Redesigning a minibinder against a HicB family protein

Let us begin with an asparagine. It sits between an isoleucine and a tyrosine on a β-strand of our target, a HicB family protein from Gammaproteobacteria, with a helix and an acidic loop nearby.

Here is the target: MQNTMTYKGYHGSVEISPEDNILFGQVLFISPLINYEAETAKGLEQAFQEAINAYLADCAQQDIQPEKPCKGSLNVRLGHDLHLAASIAAFQASTSTNEFIKRAVQKSVGL

And here is our starting minibinder, 88 residues long: SNFYFRYDGINYSGLLPLMIELRLRFMRESEEVDEERFNRRLKELLREYYERNGIEGYSEERWEKFRRLARRFFRKYEDLLRELARAQ

Every structure and outcome you will meet is a computed prediction, untested at the bench. We compare each mutant with the parent sequence, the best design so far, and carry its changes forward only if it does better. All changes are in the binder.

1. Once Arg6→Gln is adopted in the first strand, the binder is predicted to hold the target more tightly. The starting design cannot be placed reliably, so we have no earlier contacts to compare. Gln6 pairs its backbone with target Leu33 and Asn35, as in a β-sheet, and rests against target Ala51, hydrogen bonding to its backbone. The shorter, neutral side chain probably lets the strands meet. This becomes the parent sequence.

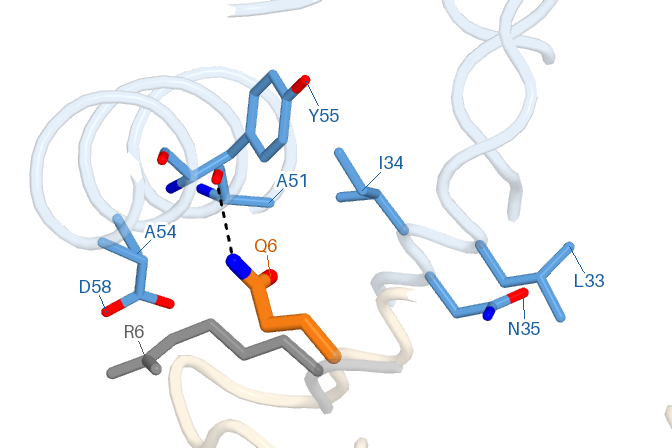
Arg6→Gln, with the old side chain gray, the new one orange, and target residues including Leu33, Asn35 and Ala51 blue. Here and below, any dashes link polar atoms that lie close in one sampled model; the text counts only contacts that most of the models share.

2. Should we make Arg71→Lys in the third helix, recognition of the target is expected to continue much as before. Both side chains form salt bridges with Glu19 and Asp20 in the target's acidic loop, suggesting that either positive group will serve. Arg71 stays.

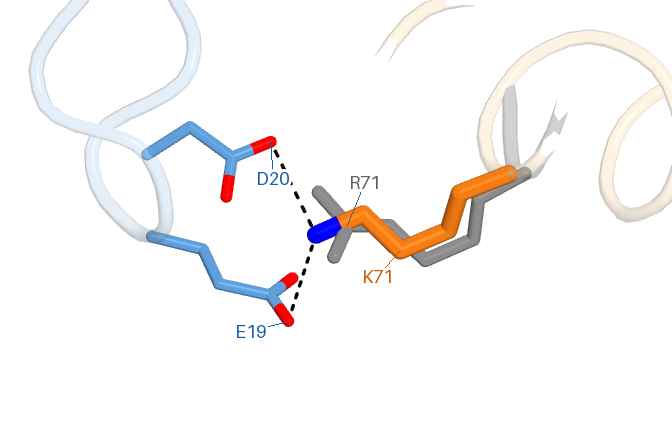
Arg71→Lys beside target Glu19 and Asp20.

3. For Gln6→Ser, the predicted binding outlook is neutral. Serine gives up the contacts with target Ala51 but preserves the backbone pairing with Leu33 and Asn35, adding another hydrogen bond to Asn35. The pairing seems to matter more than reaching the target's helix. We keep Gln6.

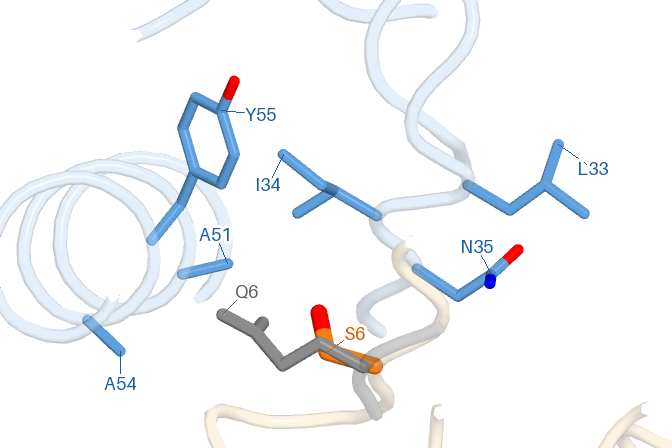
Gln6→Ser with target Leu33, Asn35 and Ala51.

4. Following Tyr7→Val in the first strand, computed affinity turns out higher. Tyrosine lies against target Asn35, Tyr36 and Glu37 and hydrogen bonds to Glu37, whereas valine only grazes Asn35. But look at the neighbors: binder Gln6 gains contact with target Ile34 and a backbone hydrogen bond to Asn35, and binder Asp8 meets target Tyr36. Valine, compact and well suited to strands, may help the backbones settle together. We carry it forward.

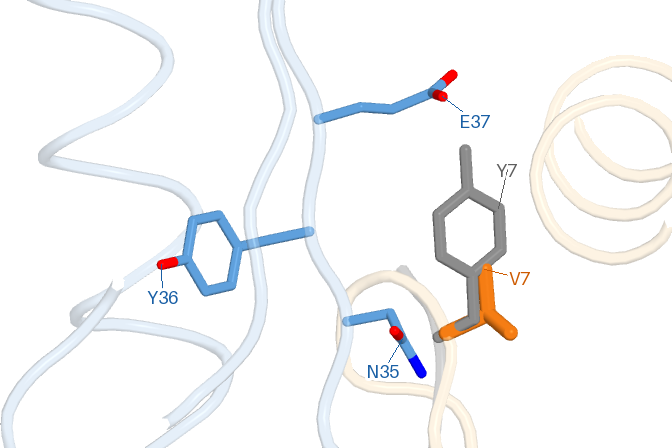
Tyr7→Val alongside target Asn35, Tyr36 and Glu37.

5. The Arg71→Asn mutant shows reduced binding in the model. Arginine leans on target Glu19 and forms salt bridges with it and Asp20, while the short, neutral asparagine makes no lasting contact. Binder Asp8 also parts from target Tyr36. The missing charge is the likely cause, and we retain arginine.

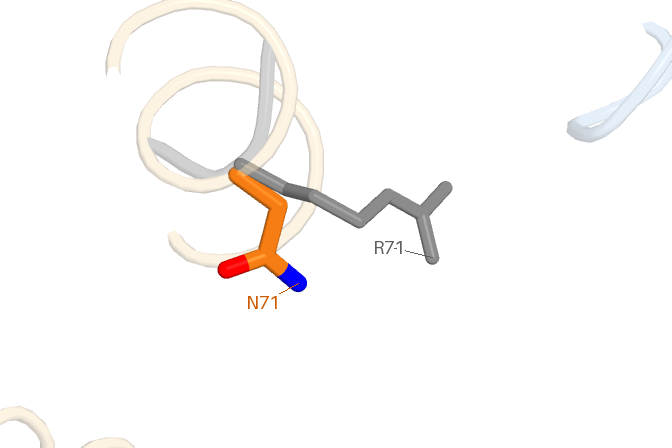
Arg71→Asn, with the old binder laid onto the new pose and no target residue near enough to draw.

6. The Arg71→Tyr mutant is predicted to engage the target less strongly than the parent sequence does. Again the bridges to target Glu19 and Asp20 vanish, as do the links from binder Arg75 to target Glu19 and from binder Asp8 to target Tyr36. Binder Phe73 does gain contact with target Leu33, but bulk at position 71 appears to be no substitute for charge.

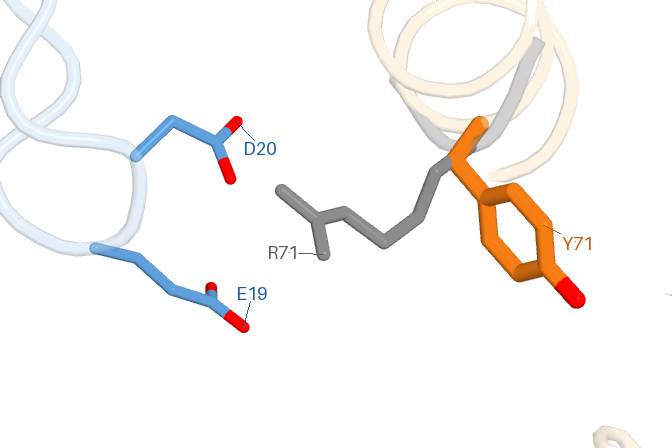
Arg71→Tyr near target Glu19 and Asp20.

7. With Phe26→Met in place in the first helix, the binder is expected to bind about as before. Neither hydrophobic side chain has a persistent contact with the target, which may be why the swap matters little. The parent sequence stands.

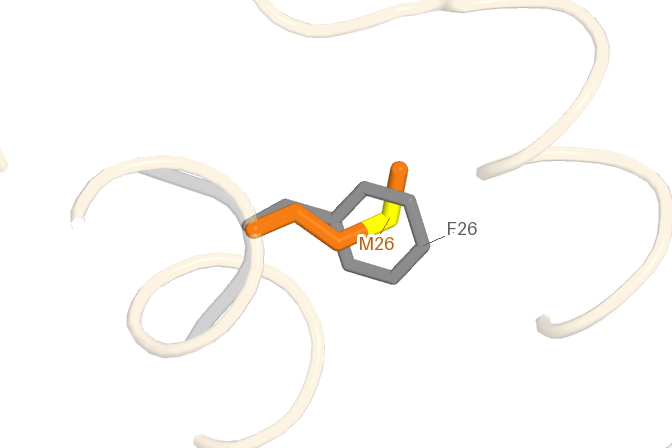
Phe26→Met, with no target residue close enough to show.

8. Should we make Gln6→Arg, modelled recognition deteriorates sharply. Arginine finds a salt bridge with target Asp58, but loses glutamine's pairing with Leu33 and Asn35 and its contacts with Ile34 and Ala51. Binder Asp8 also loses its hold on target Asn35, Tyr36 and Glu37. A salt bridge seems poor payment for a paired strand, so Gln6 remains.

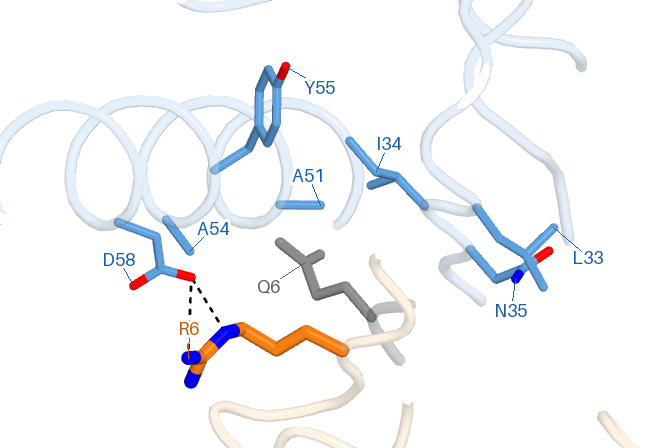
Gln6→Arg among target Leu33, Asn35, Ala51 and Asp58.

9. For Phe5→Leu in the first strand, the computed outlook is roughly neutral. Phenylalanine sits against target Leu33, while leucine only brushes Leu33 and Asn35, and binder Arg72 loses its salt bridge to target Asp20. A smaller hydrophobic residue seems tolerable here, though we keep Phe5.

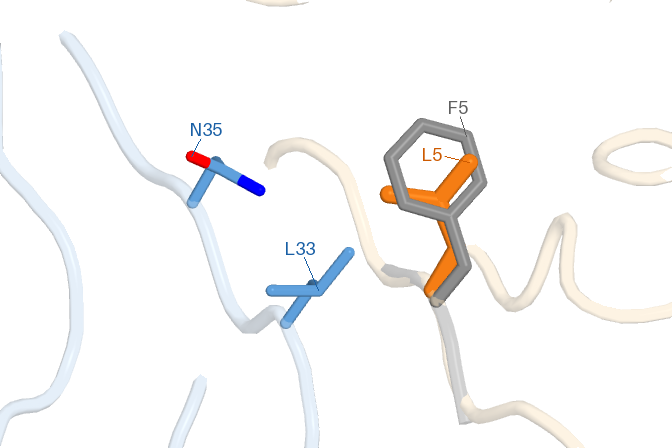
Phe5→Leu with target Leu33 and Asn35.

10. After Phe5→Ile, predicted affinity comes out lower. Isoleucine still lies against target Leu33, so that contact does not explain the result. Elsewhere, binder Gln6 loses a backbone hydrogen bond to target Asn35, and binder Arg72 loses its bridges to target Asp20 and Glu37. Since leucine is tolerated, perhaps isoleucine's branching next to the backbone shifts the fit. We leave it behind.

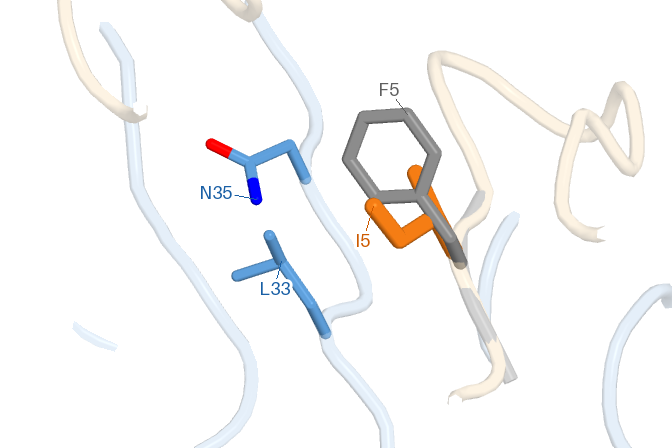
Phe5→Ile with target Leu33 and Asn35.

11. The Gln6→Tyr mutant shows greatly reduced predicted binding. The backbone pairing survives, and the ring trades target Ala51 for Ala54 and Tyr55, with a hydrogen bond to Asp58. Meanwhile binder Tyr4 loses its contacts with target Ile34 and Asp58. The new tyrosine appears to crowd out the existing one, and we stay with glutamine.

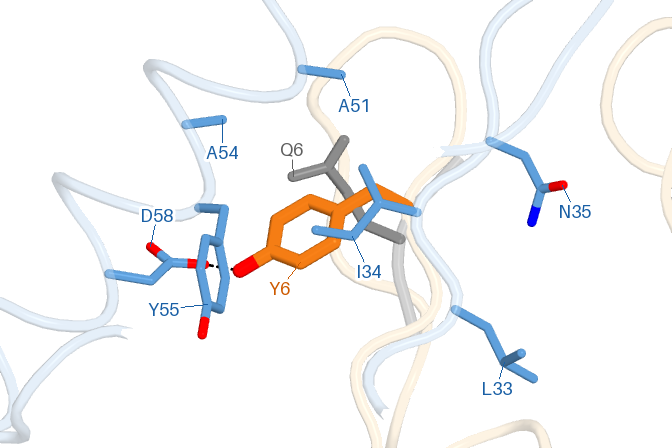
Gln6→Tyr among target Ile34, Ala54, Tyr55 and Asp58.

12. Combine Tyr4→His, in the loop before the first strand, with Leu69→Phe and Arg75→Tyr in the third helix, and the modelled binder engages less strongly than the parent sequence. His4 keeps tyrosine's contacts except the hydrogen bond to target Asp58. Phe69 adds target Leu33 to leucine's contact with Asn35, and Tyr75 forfeits the bridge to target Glu19. Binder Arg71 gains a hydrogen bond to target Ser17, but binder Gln6 and Asp8 both shed contacts. We cannot single out a cause, and keep none of these changes.

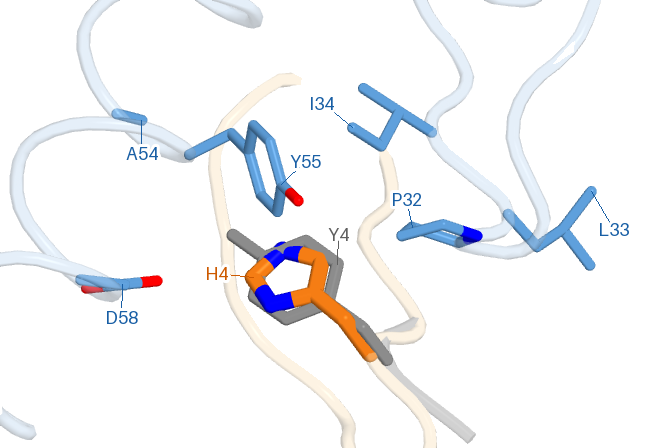
Tyr4→His with target Pro32, Ile34, Tyr55 and Asp58.

13. Once Tyr4→Asn, Val7→His and Asn11→Arg are made together, the binder is predicted to bind far more loosely. Tyr4 nestles among target Pro32, Ile34, Tyr55 and Asp58, whereas asparagine merely skims Pro32 and Leu33. His7 reaches target Glu37, and in a binder loop Arg11 replaces a hydrogen bond to target Asp58 with a salt bridge. Yet binder Gln6 and Asp8 each lose a backbone hydrogen bond to target Asn35. The missing ring and frayed pairing may both contribute, and we discard the set.

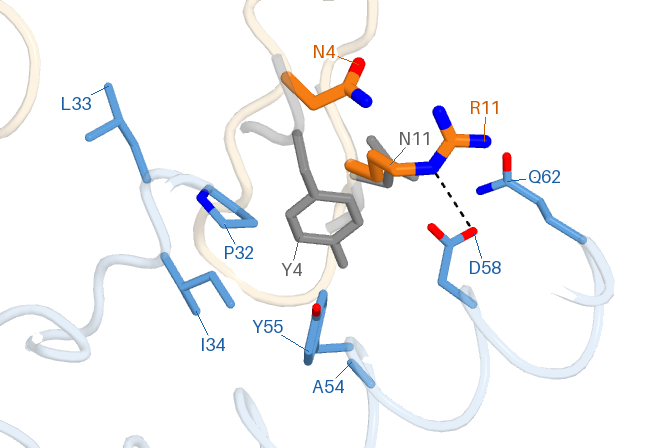
Tyr4→Asn and Asn11→Arg with target Pro32, Ile34, Tyr55 and Asp58.

14. Should we combine Phe3→Met, Phe26→Met and Phe73→Ala, recognition is expected to improve. In the opening loop, flexible Met3 settles against target Leu33, where Phe3 has no stable contact. In the third helix, Ala73 gives up phenylalanine's faint touch on that same leucine. Met26, neutral when tried alone, remains off the interface. Better packing around target Leu33 is plausible, but no single change can claim the credit. All three enter the parent sequence.

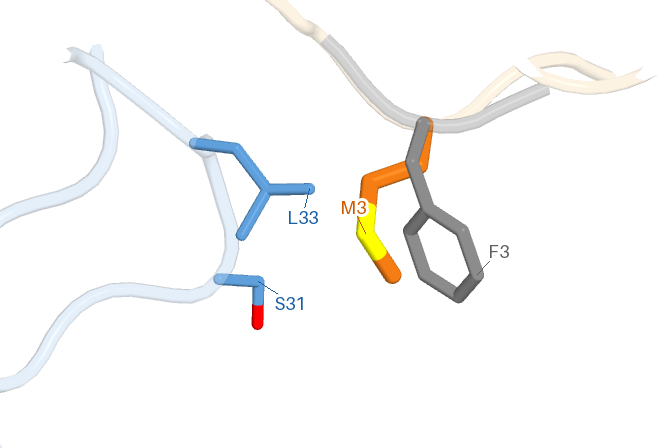
Phe3→Met beside target Ser31 and Leu33.

15. For Glu48→Arg, Arg71→Lys and Leu80→Ile together, the predicted outlook is neutral. Binder positions 48 and 80, in the second and third helices, make no sustained target contact before or after. Lys71 no longer leans on target Glu19 but keeps the salt bridges to it and Asp20, while binder Arg72 loses its bridge to target Asp20 at no apparent cost. The parent sequence stays.

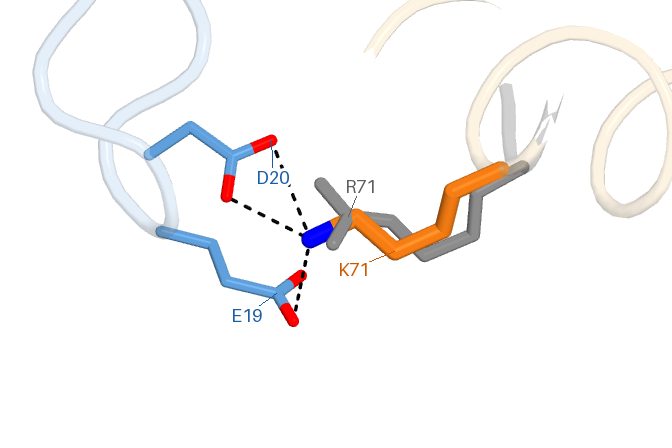
Arg71→Lys with target Glu19 and Asp20.

16. Following Glu48→Arg, Lys65→Ala and Arg71→Lys, computed affinity is essentially unchanged. Arg48 stays clear of the target, and Lys71 preserves the bridges to its acidic loop. In the third helix, Ala65 scarcely reaches target Glu37, against which lysine rests. Binder Asp8 and Arg72 also lose contact with target Tyr36 and Asp20, respectively. These losses seem affordable, but nothing is carried forward.

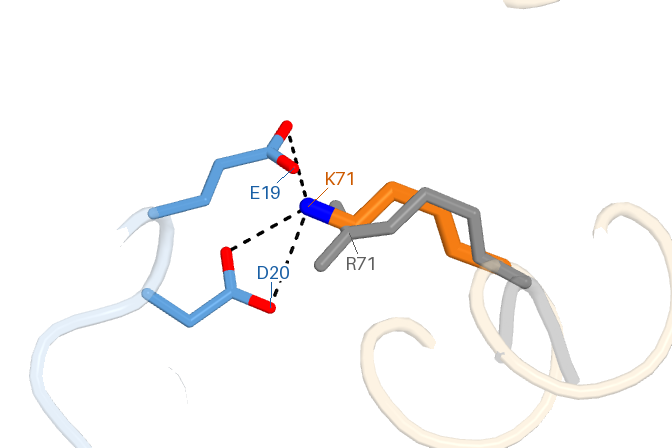
Arg71→Lys in this mutant, near target Glu19 and Asp20.

17. The Lys65→Ala mutant alone shows about the same modelled binding as the parent sequence. Again the contact with target Glu37 fades, and binder Asp8 leaves target Tyr36. Neither contact appears essential, though Lys65 remains.

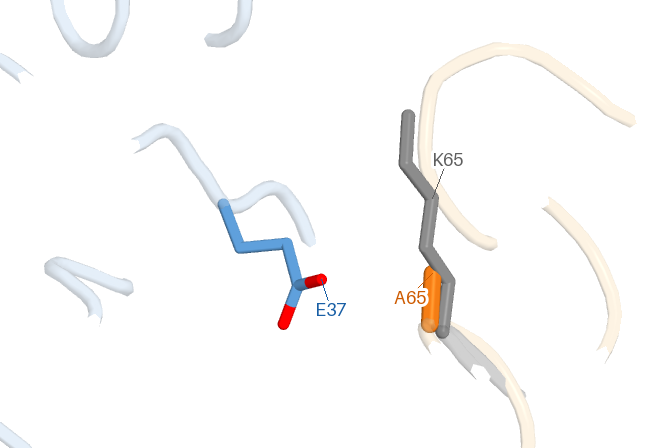
Lys65→Ala next to target Glu37.

18. The Arg75→Lys mutant is predicted to engage the target about as strongly as the parent sequence does. Arginine forms a salt bridge with target Glu19, and lysine finds no regular partner. That bridge looks dispensable, perhaps because binder Arg71 already pairs with the same glutamate. We keep Arg75.

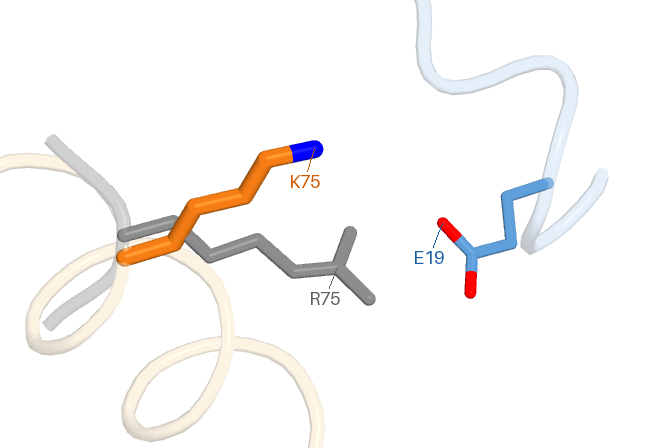
Arg75→Lys next to target Glu19.

Our best design, then, is mutant 14, carrying Phe3→Met, Arg6→Gln, Tyr7→Val, Phe26→Met and Phe73→Ala. It is predicted to bind far better than the start, and its interface is modelled with confidence.

Here is its sequence: SNMYFQVDGINYSGLLPLMIELRLRMMRESEEVDEERFNRRLKELLREYYERNGIEGYSEERWEKFRRLARRAFRKYEDLLRELARAQ

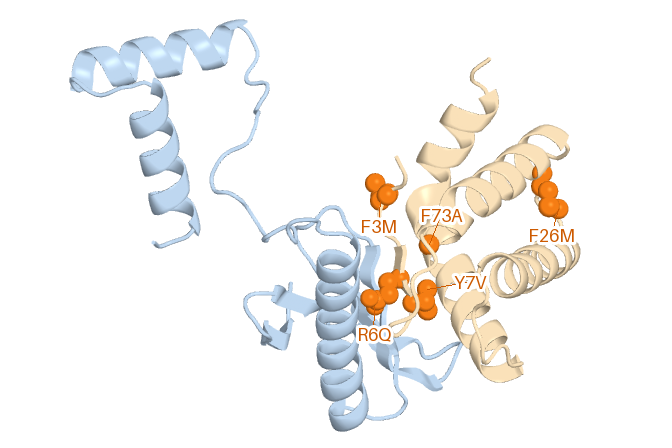
The whole final complex, with the target pale blue, the binder pale orange, and side chains that differ from the start as orange spheres.

So what does this target want? The predictions favor, first, a paired strand, with the backbones of binder Tyr4, Gln6 and Asp8 hydrogen bonded to target Leu33 and Asn35. They favor a modest polar residue at binder position 6, glutamine or serine, valine over tyrosine at 7, and phenylalanine or leucine at 5. Tyrosine at 4, reaching from target Pro32 to Asp58, and methionine at 3, against target Leu33, also look suitable, though those positions are only ever changed alongside others.

Second, the predictions favor a positively charged helix facing target Glu19, Asp20 and Glu37. Binder Arg68, Arg71, Arg72 and Arg75 all form salt bridges there, but the clearest preference is for arginine or lysine at 71, while the contacts at 65 and 75 can each be spared.

They advise against arginine or tyrosine at binder position 6, isoleucine at 5, and uncharged replacements at 71. Above all, they disfavor a new side-chain contact that comes at the cost of the strand pairing or pushes binder Tyr4 from its place.